Fitting a minibinder to the MAGE domain of necdin

This site on the MAGE domain of human necdin mixes exposed hydrophobic side chains with positively charged ones. A binder has to cover the greasy surface while leaving each nearby charge either a partner or access to water.

The target sequence is: LVQKAHELMWYVLVKDQKKMIIWFPDMVKDVIGSYKKWCRSILRRTSLILARVFGLHLRLTSLHTMEFALVKALEPEELDRVALSNRMPMTGLLLMILSLIYVKGRGARESAVWNVLRILGLRPWKKHSTFGDVRKLITEEFVQMNYLKYQRVPYVEPPEYEFFWGSRASREITKMQIMEFLARVFKKDPQAWPSRYREA

The starting design, a 79-residue minibinder, is: MYSEEFFKRVEEIYQDVKEEVKRLIKEDPEKARKFGPKTYEAMLRKALEENGVELPEEHLDILVFELNSLHDKVFGLKN

All structures and binding effects described here come from computation, not from experiment. In the starting model, the binder's fourth helix lies across the site, flanked by contacts from helices 1 and 3 and the C-terminal tail. Each mutant is made from, and compared with, the best design so far, called the template.

The first substitution is I62L, in helix 4, where Ile62 sits against the target's Phe24, Leu60, Leu63, Met66 and Phe68. The calculation slightly favors it. Leucine meets the same hydrophobic cluster, so moving the branch one carbon away from the backbone may simply suit the helix or the packing better. This mutant becomes the template.

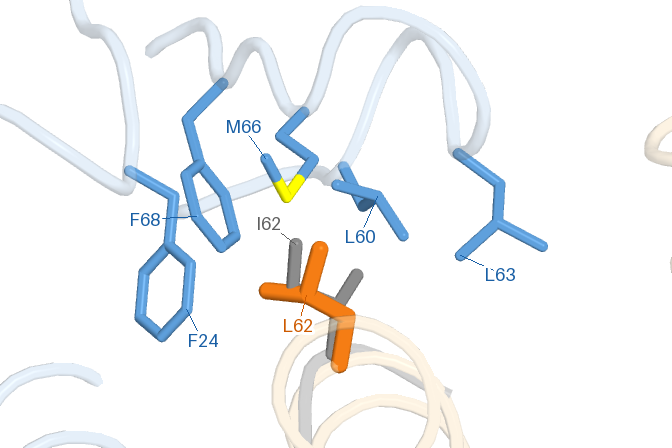
I62L, with the old side chain in gray, the new one in orange, and target Phe24, Leu60, Leu63, Met66 and Phe68 in blue. Dashes in these pictures mark polar contacts in a single prediction; some don't hold up in repeat predictions, and the text doesn't count them.

F7Y adds a hydroxyl to a helix 1 ring that rests on Leu63 and His64 in a target loop. The mutant is disfavored. Tyrosine keeps both neighbors, and the contacts offer no clear explanation.

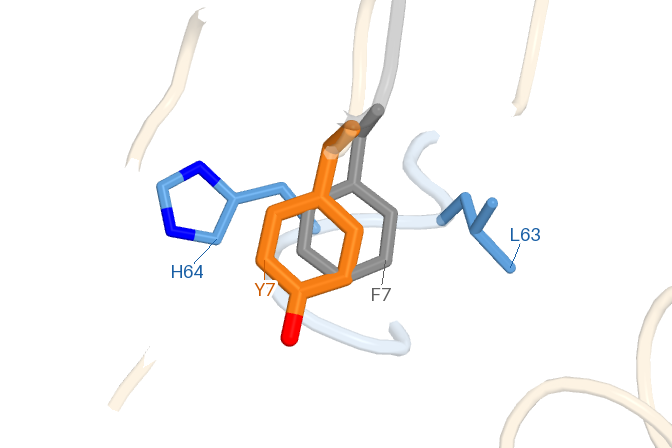
F7Y beside target Leu63 and His64.

V10A+P37E changes Val10, which touches target Leu63 from helix 1, and Pro37, which grazes target Arg44 from helix 3. The calculation has no real preference. Glu37 forms a salt bridge with target Arg40, but binder Glu57 loses its own, and Ala10 hardly reaches the target leucine. Gains and losses may cancel, and the template stays.

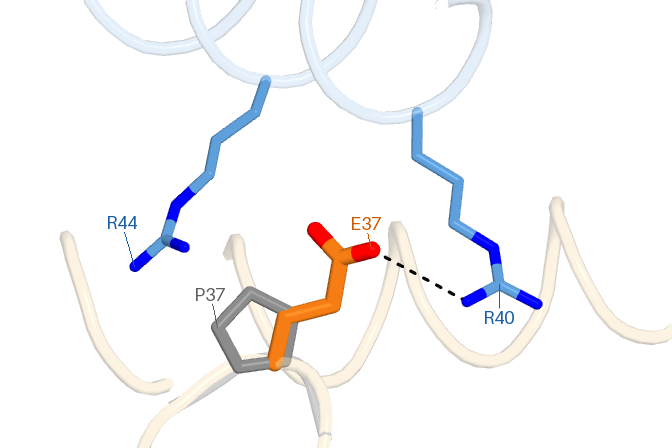
P37E near target Arg40 and Arg44, with the old binder laid onto the new pose.

In E4Y+F7H, both substitutions fall in helix 1, where Glu4 skims target His64 and Phe7 covers target Leu63 and His64. This pair is disfavored. Tyr4 finds no lasting partner, and although His7 hydrogen-bonds to His64, neither it nor binder Val10 now lies against target Leu63. Uncovering that leucine is a plausible cost, though the two substitutions cannot be judged separately.

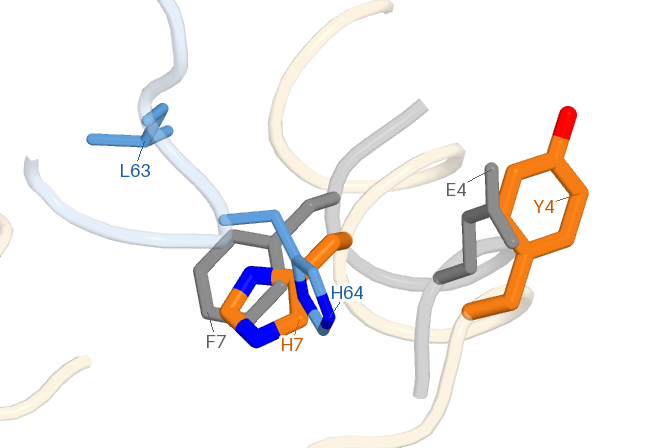
E4Y+F7H with target Leu63 and His64.

N68Q+K78D lengthens Asn68, which leans on target Arg44 from helix 4, and reverses the charge of Lys78, a tail residue just within reach of target Lys187. The calculation favors the mutant, and both substitutions enter the template. Gln68 still leans on Arg44, Asp78 settles against target Ala51, and the backbone of binder Leu77 and Asn79 hydrogen-bonds to target Arg52. An acidic tail probably suits these basic surroundings, but this comparison alone cannot divide the credit.

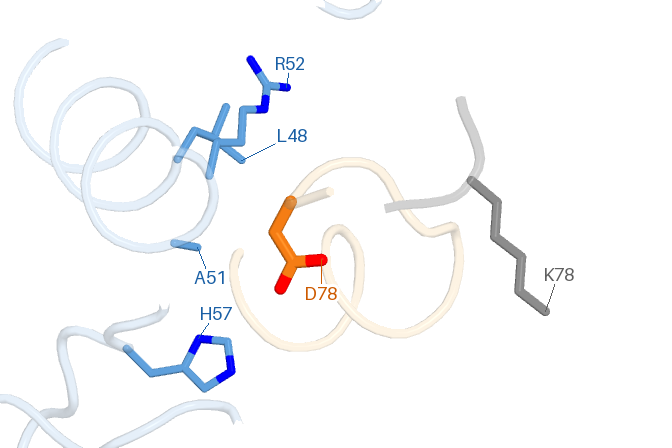
K78D with target Leu48, Ala51, Arg52 and His57, the old binder overlaid on the new pose.

F7Y is tried on the updated template, where Phe7 still rests on target Leu63 and His64. This time the outcome is neutral. Tyrosine holds the same contacts, suggesting that its hydroxyl adds little, and phenylalanine stays.

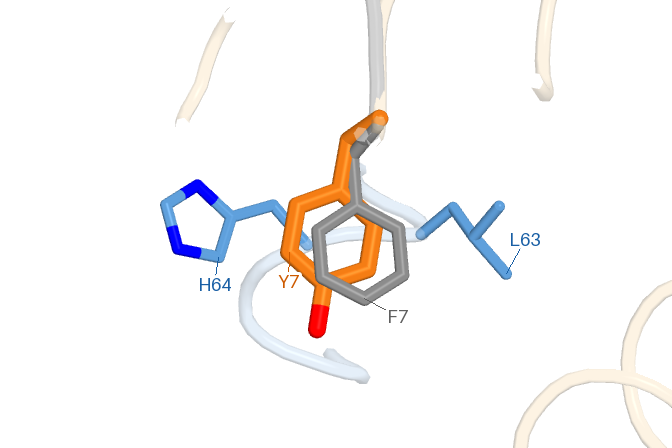
F7Y against target Leu63 and His64.

L62M puts a flexible, unbranched chain where Leu62 meets target Phe24, Leu60, Met66 and Phe68. It is neither favored nor disfavored. Methionine reaches the same residues, so the cluster seems to accept several hydrophobic shapes of similar size. Leucine is retained.

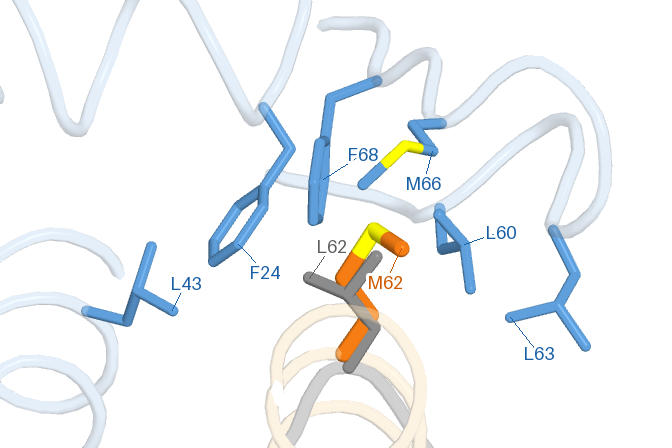
L62M among target Phe24, Leu43, Leu60, Leu63, Met66 and Phe68.

D78V replaces the tail aspartate lying against target Ala51 with a small hydrophobic residue. The calculation disfavors it. Val78 touches target Arg52 and hydrogen-bonds to it through the backbone, while binder Leu77 loses its bond to that arginine. The likely cost is the missing negative charge, which would also fit the earlier gain when aspartate replaced lysine.

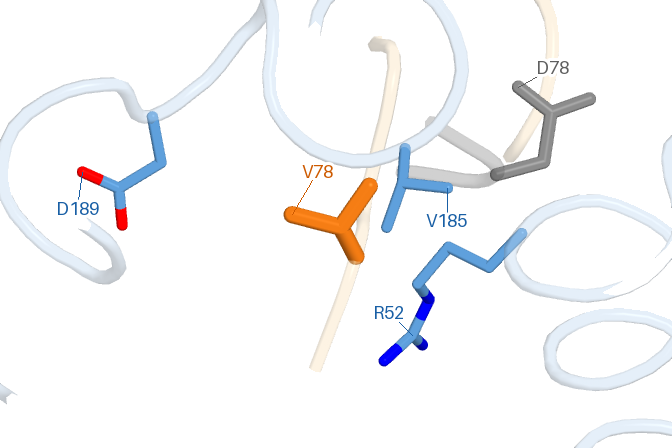
D78V with target Arg52, Val185 and Asp189, the old binder overlaid on the new pose.

L60F enlarges the binder's Leu60, a helix 4 residue that only brushes target Arg40. The result is essentially unchanged, and the template stands. Phenylalanine also makes only glancing contact, so its extra surface probably has little to cover.

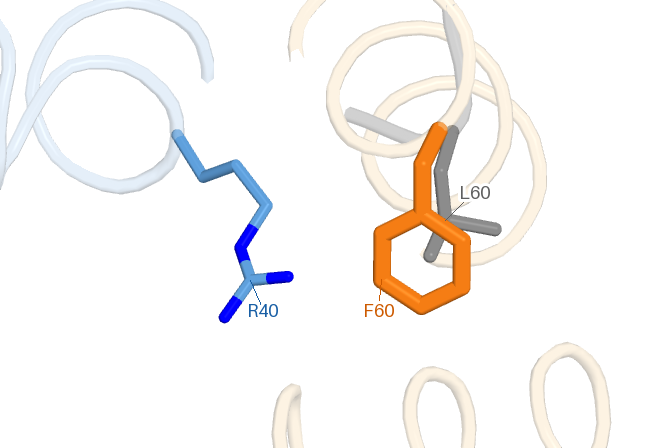
L60F near target Arg40.

K73R alters Lys73, late in helix 4, which has no stable contact with the target. This substitution is favored and joins the template. Arg73 lies against target His57, although it also brings its charge close to target Arg59. Packing of the flat guanidinium group may outweigh that repulsion.

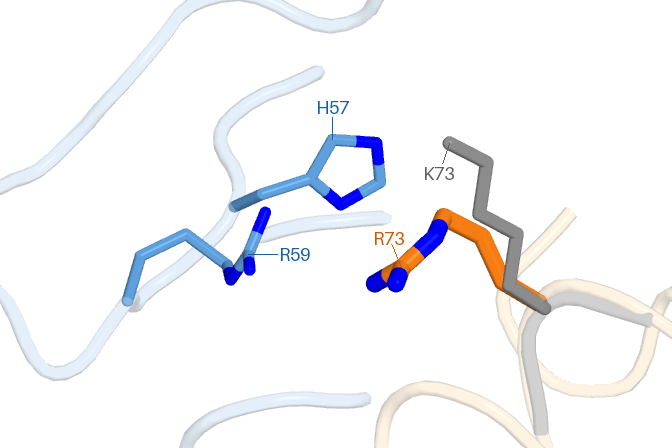
K73R with target His57 and Arg59.

Q68N+R73K restores two starting residues, in place of Gln68 on target Arg44 and Arg73 on target His57. The calculation finds little difference, so the template is kept. Asn68 still touches Arg44, while Lys73 loses hold of the target. Given the previous result, a penalty might be expected. Asparagine may compensate, or arginine's advantage may be less secure than it seemed; the contacts do not settle which.

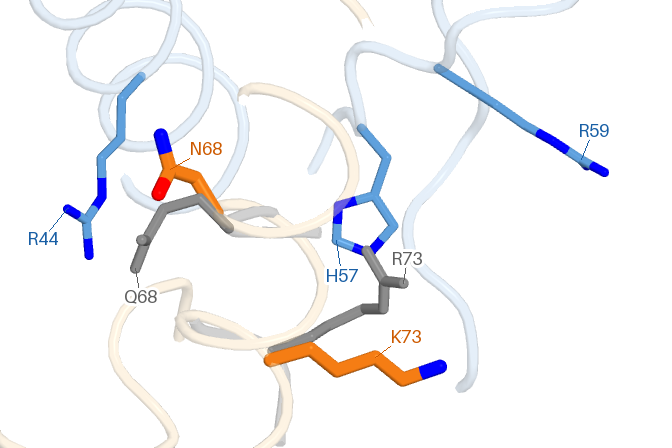
Q68N+R73K with target Arg44, His57 and Arg59.

E4V removes the charge of Glu4, which lightly touches target His64. The mutant comes out level with the template and is not kept. Val4 makes fuller contact with the histidine, but a small patch at the rim apparently counts for little.

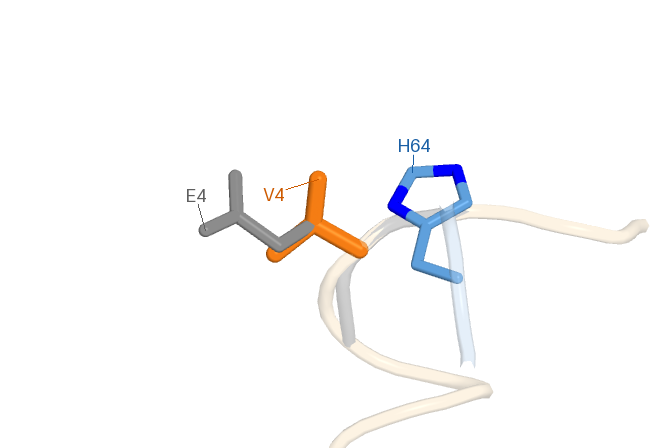
E4V beside target His64, with the old binder laid onto the new pose.

F7Y returns, now with Arg73 in the binder and Phe7 still on target Leu63 and His64. The calculation is indifferent. Tyrosine again reproduces the ring's contacts; disfavored once and neutral twice, it offers no reason to replace phenylalanine.

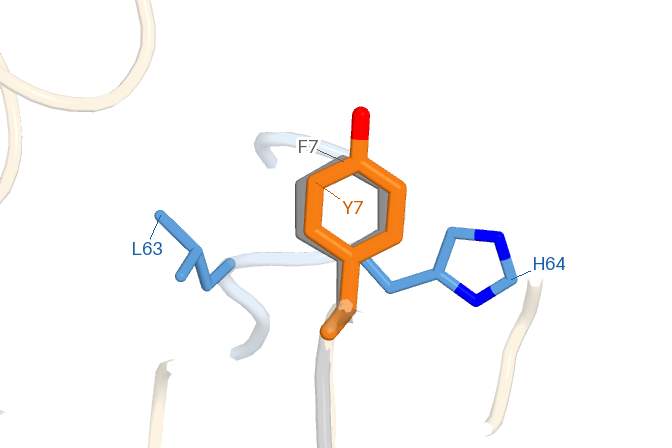
F7Y with target Leu63 and His64, the old binder overlaid on the new pose.

E11I exchanges Glu11, which lies against target Leu63 from helix 1, for a hydrophobic residue. No clear preference emerges, and glutamate stays. Ile11 touches the same leucine, so the methylene groups of glutamate may already provide what this contact needs.

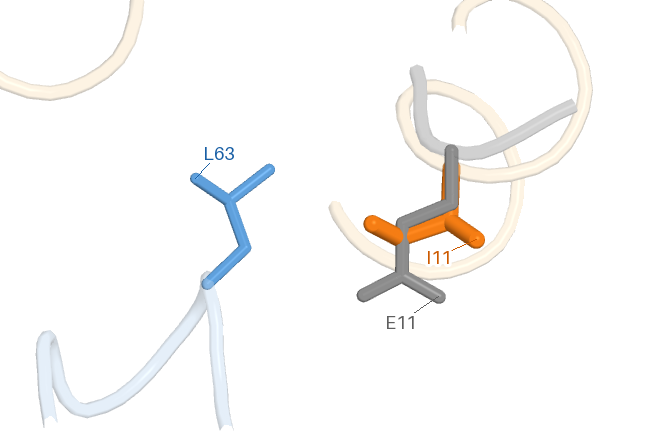
E11I next to target Leu63.

F65G removes the side chain of Phe65, which reaches from mid-helix 4 to target Leu43, Arg44, Ser47, Leu58 and Phe68. It is disfavored by the calculation. Gly65 makes no persistent contact, and the binder shifts, bringing its Lys22 and Ile25 against target Val82. The ring probably anchors the pose, and glycine may also weaken the helix.

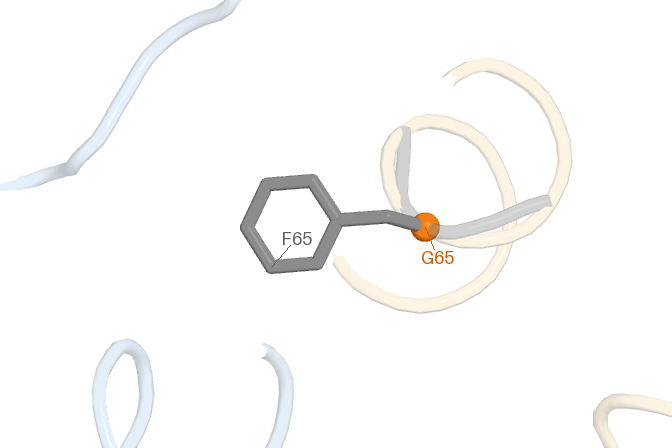
F65G, with the old binder laid onto the new pose and no target residue near enough to draw.

L63V shortens the binder's Leu63, in helix 4, which happens to touch the target's own Leu63. The calculation disfavors the change. Valine keeps that contact, but binder Glu11 comes away from the target leucine and binder Val64 from target Arg40. A shorter, beta-branched residue may support the helix and its neighbors less well.

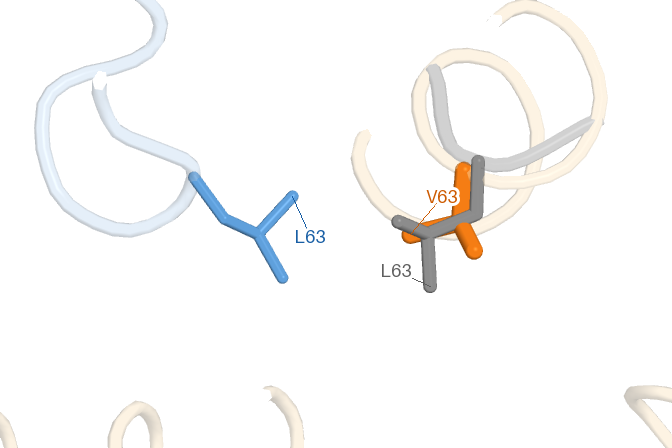
L63V facing target Leu63.

E58M+V64D changes two helix 4 residues: Glu58, which touches target Phe24 and forms a salt bridge with target Lys36, and Val64, which rests on target Arg40. Together they are neutral and are not adopted. Met58 gives up the salt bridge and spreads over target Phe24, Pro25 and Val28, while Asp64 touches Arg40 without forming one. Added packing may balance the lost charge pair.

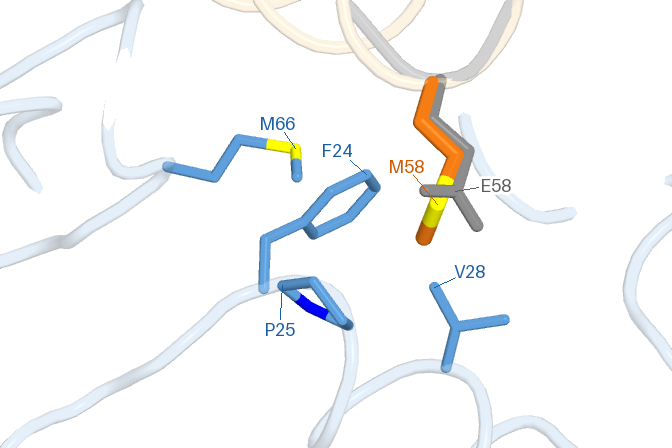
E58M with target Phe24, Pro25, Val28 and Met66, the old binder overlaid on the new pose.

The best design overall is I62L+N68Q+K73R+K78D, which the calculation strongly favors over the start and models with a confident interface. Its sequence is: MYSEEFFKRVEEIYQDVKEEVKRLIKEDPEKARKFGPKTYEAMLRKALEENGVELPEEHLDLLVFELQSLHDRVFGLDN

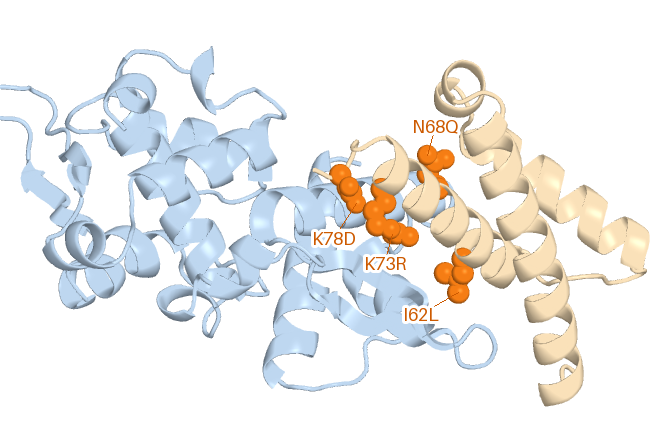
The final complex, with the target in pale blue, the binder in pale orange, and side chains that differ from the start as orange spheres.

The predictions favor a binder whose fourth helix carries a hydrophobic center: a large ring at position 65, a medium-sized chain such as leucine or methionine at 62, and leucine at 63. From helix 1, Phe7 covers the target's Leu63 and His64, with tyrosine at best its equal. Acidic residues surround this center in the model, with binder Glu41 and Asp61 pairing with target Arg40, Glu58 with target Lys36, Glu66 with target Arg59, and Asp72 with target Arg44, though none of these pairs is tested alone.

Toward the binder's C-terminus, the predictions favor aspartate at 78 and, less certainly, arginine at 73, while either asparagine or glutamine appears to serve at 68. Extra hydrophobic surface at binder positions 4, 11 and 60 brings no predicted gain. The changes to avoid are removing the ring at 65, shortening 63 to valine, taking the negative charge from 78 and, probably, leaving the target's Leu63 uncovered.